# Editing a minibinder against a DUF1858 domain-containing protein

The starting design was a 93-residue helical minibinder that sat with its second and fourth helices against a DUF1858 domain-containing protein from Chloroflexota. All structures and binding outcomes described here were computed rather than measured.

Target sequence: MAFSINSKLGDLIANEQAKAVLEKHLPGMSTHPQLAMAKGMTLKMIAAFPQAGLSPDKLKAIDEDLQKIA

Starting design: KKKLKKKIKKVLKKAAKAVKKLMKKSPGSTIILTLIIMAAMFKVINIYKASGQGDISEDELAEILYEFWNQFPRVGPRPERENVRRFVRLALQ

Here is the predicted structure of the unmutated complex.
Amino acid sequence: MAFSINSKLGDLIANEQAKAVLEKHLPGMSTHPQLAMAKGMTLKMIAAFPQAGLSPDKLKAIDEDLQKIA
Amino acid sequence: KKKLKKKIKKVLKKAAKAVKKLMKKSPGSTIILTLIIMAAMFKVINIYKASGQGDISEDELAEILYEFWNQFPRVGPRPERENVRRFVRLALQ
């Protein structure tokens, strides 16, 4: 299954390689227990708010790293 | 039967209490608090979607969620209404 910034957060956390990409760019994202409610959101949705700290440059870097996962 | 608006406001009232408690306990991570606020908003949007919109338009929903976020000024700068509308549109797709 291919991963992107349109993947659900829960799907990214469930894959060890995608989870590592998230931790590289967003430390703590995959381990906080209260994020269980956020598993249905995509990174693209989260980036709708600049307060989340997902700048366009960071989203692009994450998307590029996710595309490298086979 | 009770209106969808009342159900949504009840859910947001509970979420606001939880967010404020977490802000006192763990004030250091603006990103985590922001994500928890967004998760509460997403839950409300899913309730709205499942209810067939009821007595609320998408614009009214976005305004309710905008007001919900603005009660937490210590989380970071205020979001724009356009940020909330985009979030609602993406969540409804």
């Amino acid at each position: 299954m291919a991963f992107s910034i349109n993947s659900k957060l829960g799907d990214l956390i469930a894959n060890e390689q995608a989870k590592a990409v998230l931790e590289k760019h967003l430390p703590g994202m995959s381990t906080h227990p209260q994020l269980a409610m956020a598993k249905g959101m995509t990174l693209k949705m989260i980036a709708a708010f600049p307060q989340a700290g997902l700048s366009p440059d960071k989203l692009k870097a994450i998307d590029e790293d996710l595309q490298k996962i086979a | 039967k009770k209106k969808l608006k009342k159900k949504i406001k009840k859910v947001l009232k509970k979420a606001a209490k939880a967010v404020k408690k977490l802000m006192k306990k763990s004030p250091g991570s603006t990103i985590i608090l922001t994500l928890i606020i967004m998760a509460a908003m997403f839950k409300v949007i899913n309730i709205y979607k499942a209810s067939g919109q009821g007595d609320i338009s998408e614009d009214e929903l976005a305004e309710i969620l905008y007001e919900f976020w603005n009660q937490f000024p210590r989380v970071g700068p205020r979001p724009e209404r356009e940020n909330v509308r985009r979030f609602v549109r993406l969540a409804l797709q």

The binder's helix 2 lay across a largely hydrophobic surface that included the target's M29, L35, M37, M41 and I46, while helix 4 covered the target's M45 and A48. Both helices met the target's F49, as did the binder's W69 from helix 3. A binder loop formed backbone hydrogen bonds to the target's Q51 through P77 and R78. Each variant was made from the running best and compared with it, and edited positions always belong to the binder.

## 1. Positions 35, 42 and 69

With L to I at position 35, F to Y at position 42 and W to Y at position 69, the variant was predicted to bind more tightly. The binder's I35 still met the target's M29, L35 and I46. Y42 preserved the ring's contacts and added a hydrogen bond to the backbone of the target's G40, a plausible but unisolated source of the gain. Y69 kept the target's F49 but lost Q51. All three edits were carried forward.

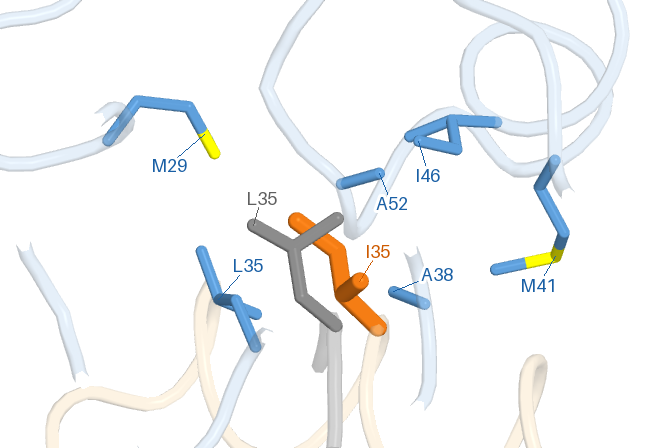
L to I at position 35 near the target's M29, L35 and I46, with the old side chain gray, the new one orange and target residues blue. The close-ups each come from a single predicted structure, whose polar contacts are dashed; the text follows the consensus of the predictions, so the two can differ.

## 2. Positions 38, 39 and 84

The edits M to L at position 38, A to M at position 39 and V to W at position 84 made the modelled interface deteriorate sharply, and were discarded. The binder could no longer be placed reliably. M38 had reached the target's M41, I46 and F49, which branched leucine may fit poorly. Alternatively, the enlarged side chains may have crowded the target's M37 and F49.

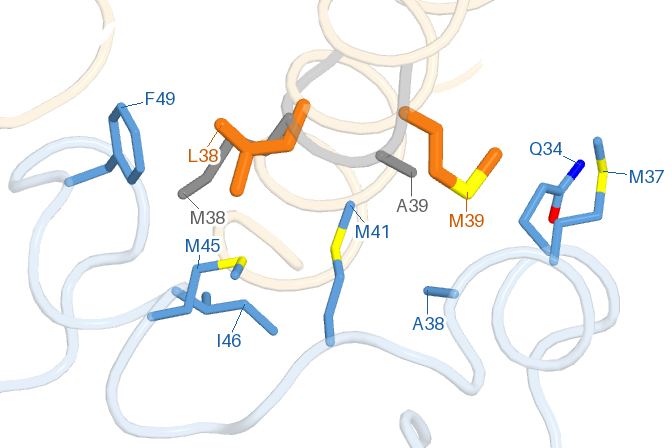
M to L at position 38 and A to M at position 39, near the target's M37, M41, I46 and F49.

## 3. Positions 31, 36 and 78

Combining I to V at positions 31 and 36 with R to Q at position 78 left predicted binding about the same, and the running best stood. V31 still touched the target's A52, and V36 the target's Q34 and M37, suggesting that isoleucine's extra carbon mattered little. Q78 retained the backbone hydrogen bond to the target's Q51.

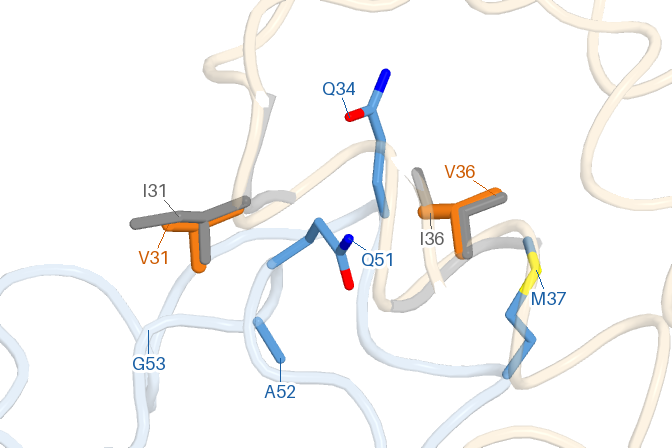
I to V at positions 31 and 36, near the target's Q34, M37 and A52.

## 4. Positions 41, 42, 77 and 79

This variant carried M to I at position 41, Y to L at position 42, P to D at position 77 and P to E at position 79. It was expected to be a much weaker binder and was dropped. No dependable arrangement emerged. Leucine could not reproduce tyrosine's hydrogen bond, the binder's M41 and P79 had both touched the target's F49, and replacing prolines with acids may have loosened the loop.

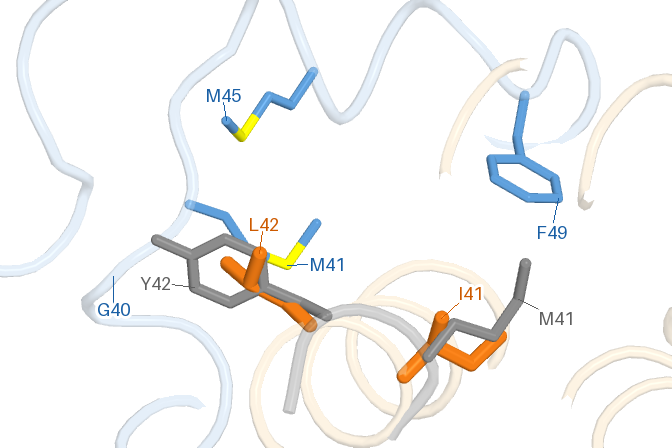
Y to L at position 42 and M to I at position 41, near the target's G40, M41, M45 and F49.

## 5. Positions 34, 69 and 90

The modelled interface deteriorated with T to R at position 34, Y to Q at position 69 and L to D at position 90, so none was kept. R34 touched only the target's Q51, giving up F49 and A52. Q69 lost the target's F49, and D90 lost K44 and M45. Polar and charged groups probably suited this mostly nonpolar surface poorly.

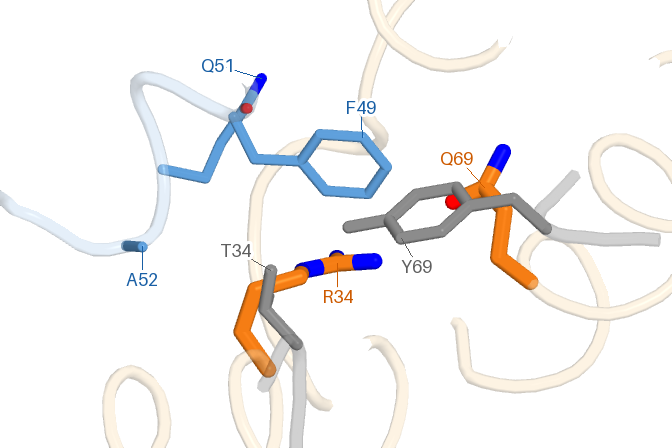
T to R at position 34 and Y to Q at position 69, near the target's F49, Q51 and A52.

## 6. Positions 35 and 77

A variant with I to Y at position 35 and P to L at position 77 was predicted to bind more weakly and was set aside. Y35 kept isoleucine's contacts and added a hydrogen bond to the backbone of the target's A52. However, L77 lost its backbone hydrogen bond to the target's Q51, and the binder's T34 lost the target's F49. These losses may have outweighed the new bond.

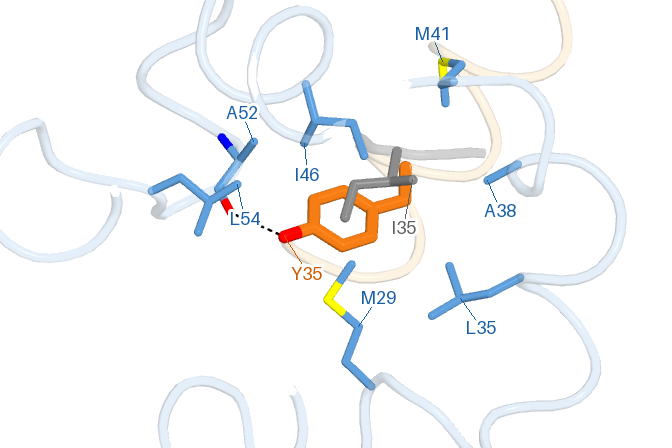
I to Y at position 35, near the target's M29, L35, I46 and A52.

## 7. Positions 32 and 75

After I to M at position 32 and V to A at position 75, the modelled interface was comparable, and neither edit was adopted. M32 kept the target's H32 but lost L35, and the binder's I35 lost the target's M29 and L35, apparently at little cost. Position 75 made no persistent contact in either form.

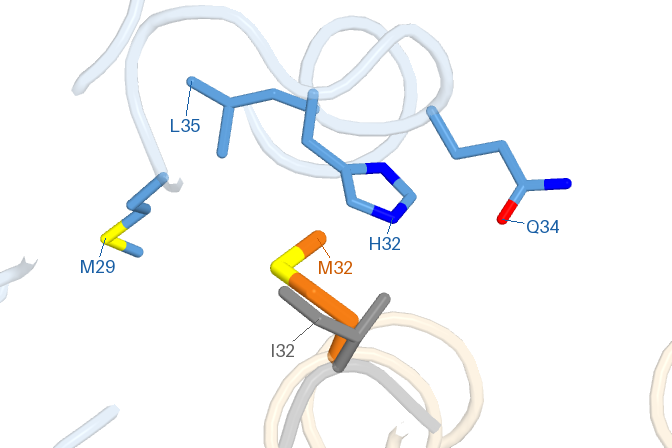
I to M at position 32, near the target's M29, H32, Q34 and L35.

## 8. Positions 87 and 90

Introducing F to K at position 87 and L to I at position 90 gave far weaker predicted binding, and the variant was rejected. Its position on the target was uncertain. F87 had rested against the target's M41, M45 and F49, where a charged lysine would probably be costly. The milder change beside the target's K44 and M45 could also have contributed.

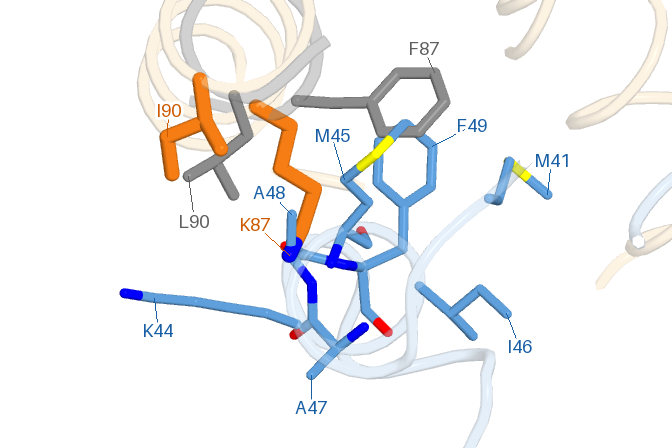
F to K at position 87 and L to I at position 90, laid onto the earlier design's pose near the target's M41, K44, M45 and F49.

## 9. Positions 32 and 78

With I to W at position 32 and R to G at position 78, the variant was expected to be a stronger binder and became the running best. Isoleucine had touched the target's H32 and L35, whereas the broad tryptophan ring also covered M29 and Q34. This likely compensated for the binder's I35 losing the target's M29 and L35. G78 kept the backbone hydrogen bond to the target's Q51, though its own effect was not isolated.

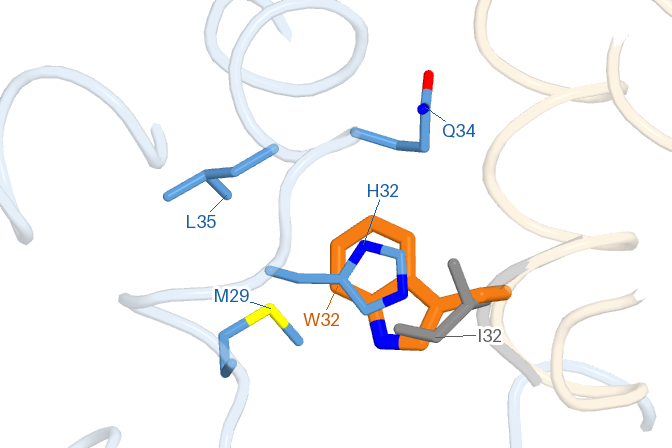
I to W at position 32, near the target's M29, H32, Q34 and L35.

## 10. Positions 36, 78, 87 and 90

The edits I to T at position 36, G to Q at position 78, F to Y at position 87 and L to Q at position 90 caused a large deterioration in the modelled interface and were abandoned. T36 lost the target's M37 and only grazed Q34, while Q90 lost the target's K44. Q78 lost the hydrogen bond it had kept in variant 3. Y87 retained phenylalanine's contacts, so the losses elsewhere offered the clearer explanation.

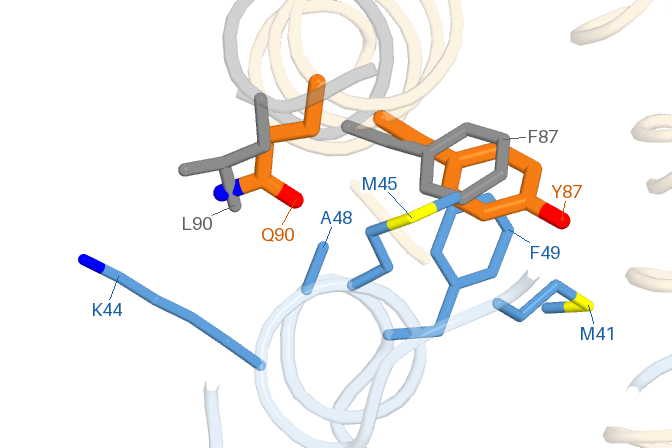
F to Y at position 87 and L to Q at position 90, near the target's M41, K44, M45 and F49.

## 11. Positions 38, 39 and 87

Together, M to K at position 38, A to P at position 39 and F to L at position 87 were predicted to weaken binding greatly, leaving the running best unchanged. No trustworthy complex was obtained. Lysine brought charge towards the target's hydrophobic M41, I46 and F49, proline could distort helix 2, and leucine removed an aromatic ring. Any of these might have sufficed.

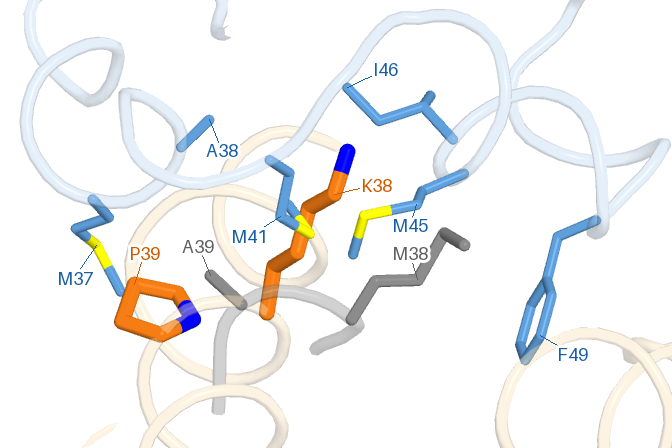
M to K at position 38 and A to P at position 39, laid onto the earlier design's pose near the target's M37, M41, I46 and F49.

## 12. Positions 28 and 83

The variant bearing G to I at position 28 and N to D at position 83 was expected to bind about equally well and was not retained. Position 28 stayed out of regular contact. D83 kept the target's F49 but lost P50 and the hydrogen bond to the backbone of A48, suggesting that this bond was dispensable.

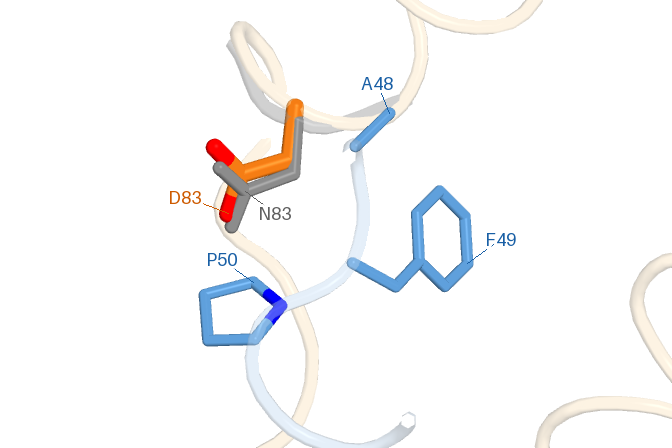
N to D at position 83, near the target's A48, F49 and P50.

## 13. Positions 32 and 83

Pairing W to S at position 32 with N to R at position 83 was predicted to give a much weaker binder, and both edits were dropped. Serine formed a hydrogen bond to the target's H32 but surrendered tryptophan's broad coverage, probably a poor exchange. R83 kept the bond to the target's A48 but lost F49, and the binder's G78 lost its bond to the target's Q51.

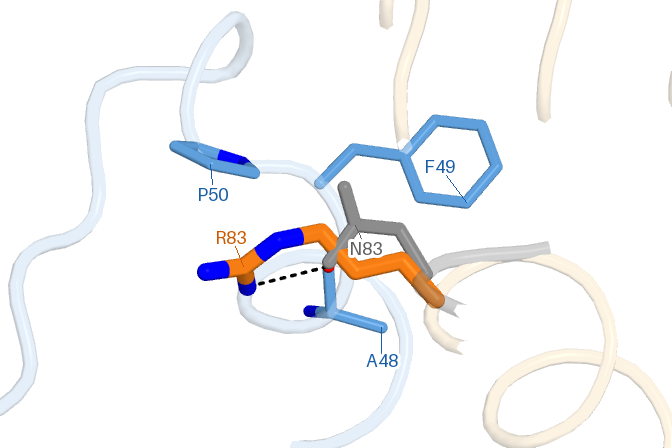
N to R at position 83, near the target's A48, F49 and P50.

## 14. Positions 31, 78 and 90

Predicted binding weakened with I to K at position 31, G to N at position 78 and L to M at position 90, and the running best remained. K31 still touched the target's A52 and G53, and M90 the target's K44 and M45. N78, however, merely brushed the target's Q51, and its lost backbone hydrogen bond was a plausible cause.

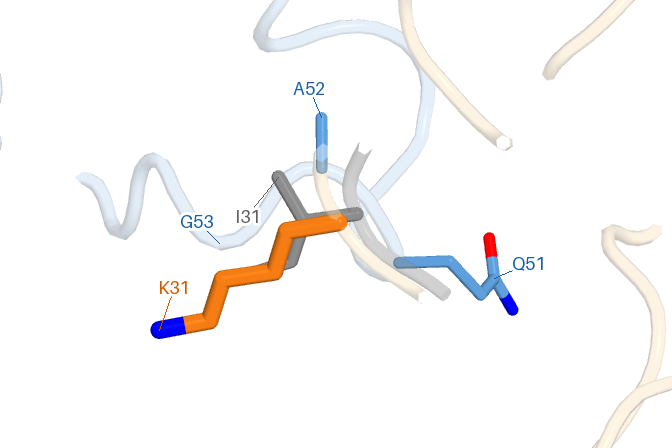
I to K at position 31, near the target's Q51, A52 and G53.

## 15. Positions 32 and 87

The modelled interface deteriorated greatly after W to S at position 32 and F to W at position 87, and neither was kept. S32 had no lasting contact. W87 gained a hydrogen bond to the backbone of the target's M45, but the binder's M38 lost the target's M41, and the binder's M41 lost the target's F49. The larger ring may have disturbed neighbouring packing, compounding the loss at position 32.

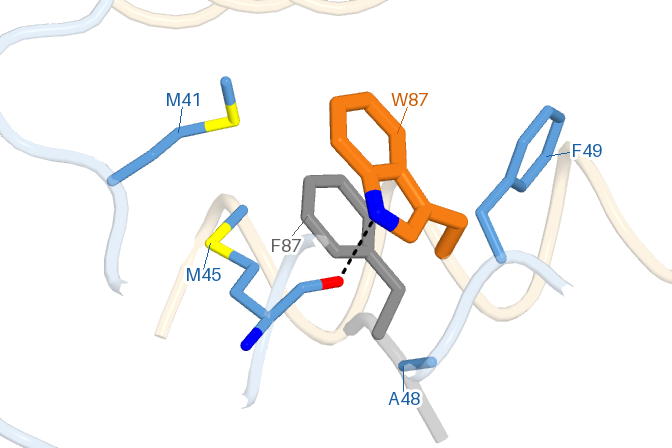
F to W at position 87, near the target's M41, M45, A48 and F49.

## 16. Positions 27, 34, 42 and 76

With P to K at position 27, T to V at position 34, Y to H at position 42 and G to R at position 76, the modelled interface improved, and all four edits were carried forward. V34 kept the target's Q51 and A52 but lost F49. H42 still lay against the target's G40, M41 and M45, without tyrosine's hydrogen bond. Positions 27 and 76 made no consistent contact, and the binder's N83 lost its bond to the target's A48. The contacts did not explain the gain.

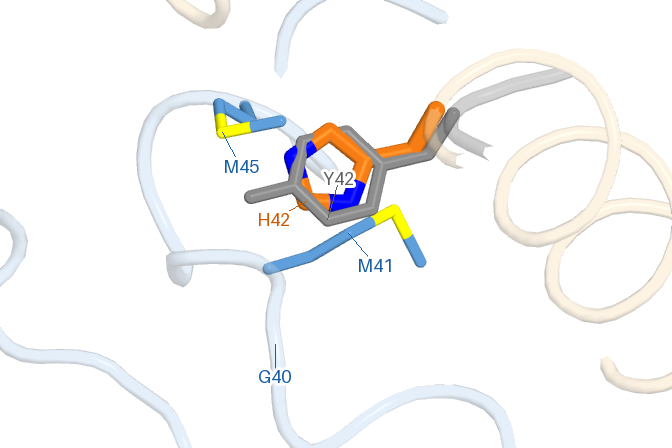
Y to H at position 42, near the target's G40, M41 and M45.

## 17. Positions 36, 87 and 91

A variant combining I to V at position 36, F to W at position 87 and A to T at position 91 was expected to be a weaker binder and was discarded. V36 preserved its contacts. W87 again bonded to the backbone of the target's M45 but stopped packing against M41 and M45, while T91 also lost the target's M45. Poorer coverage of these methionines probably accounted for the decline.

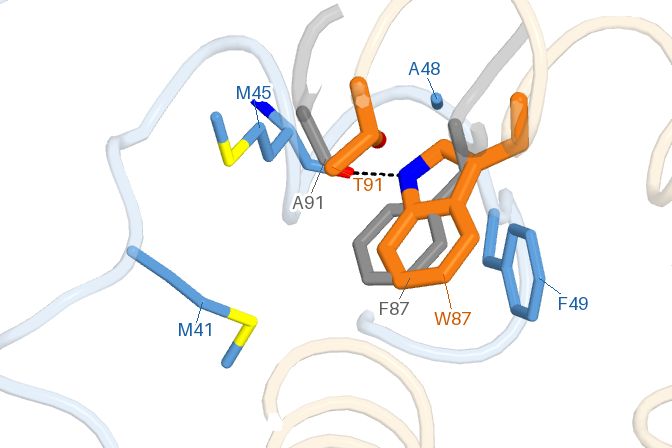
F to W at position 87 and A to T at position 91, near the target's M41, M45 and F49.

## 18. Positions 42, 78, 86 and 90

Carrying H to L at position 42, G to N at position 78, R to A at position 86 and L to Y at position 90, this variant was predicted to bind far more weakly and was not adopted. L42 kept only the target's M41, N78 lost its bond to the target's Q51, and Y90 lost the target's K44. A86 removed a positive charge near the target's K44 but also lost contact with A48. Any relief of repulsion was apparently outweighed.

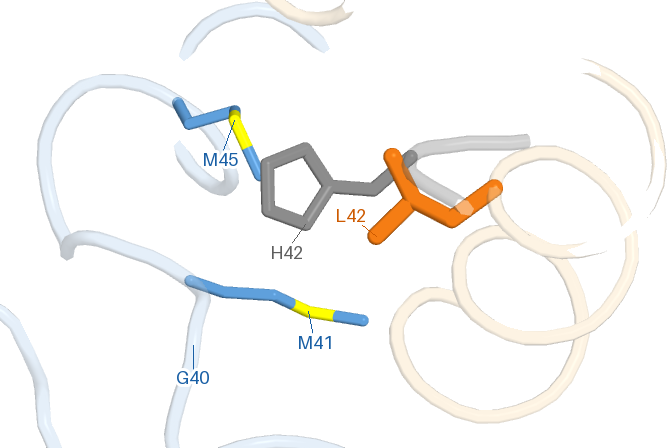
H to L at position 42, near the target's G40, M41 and M45.

## What the predictions favored

Variant 16 was the best design overall, incorporating the edits retained from variants 1 and 9. It was predicted to bind far more tightly than the starting design, with a confidently modelled interface.

Final design: KKKLKKKIKKVLKKAAKAVKKLMKKSKGSTIWLVIIIMAAMHKVINIYKASGQGDISEDELAEILYEFYNQFPRVRPGPERENVRRFVRLALQ

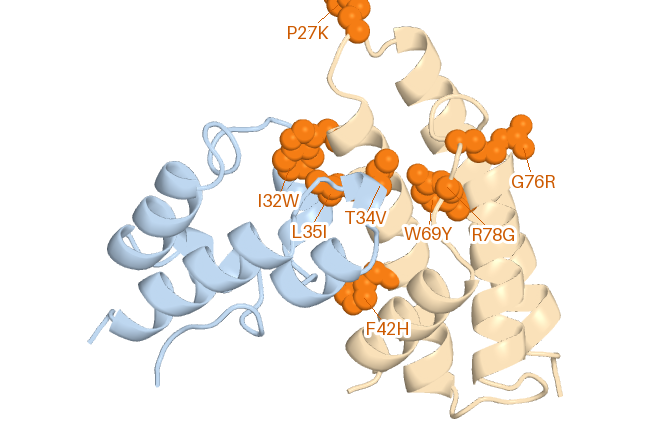
The final complex, with the target pale blue, the binder pale orange and side chains that differ from the start as orange spheres.

Because edits always came in groups, preferences at individual positions remained inferences. The predictions favored broad hydrophobic coverage of the target's M41, M45, I46 and F49, supplied chiefly by the binder's M38, F87 and L90. Every variant that replaced one of these three fared worse. They also favored tryptophan at position 32 over the target's M29, H32, Q34 and L35, and an aromatic ring at position 42, where histidine sufficed without a hydrogen bond.

Around these sites, the favored binder had compact nonpolar side chains at positions 34, 35, 36 and 39, tyrosine at position 69 against the target's F49, and a loop whose P77 and G78 bonded through their backbone to the target's Q51. The predictions argued against charge on the hydrophobic patch, serine at position 32, leucine at position 42, and new hydrogen bonds gained at the expense of existing packing.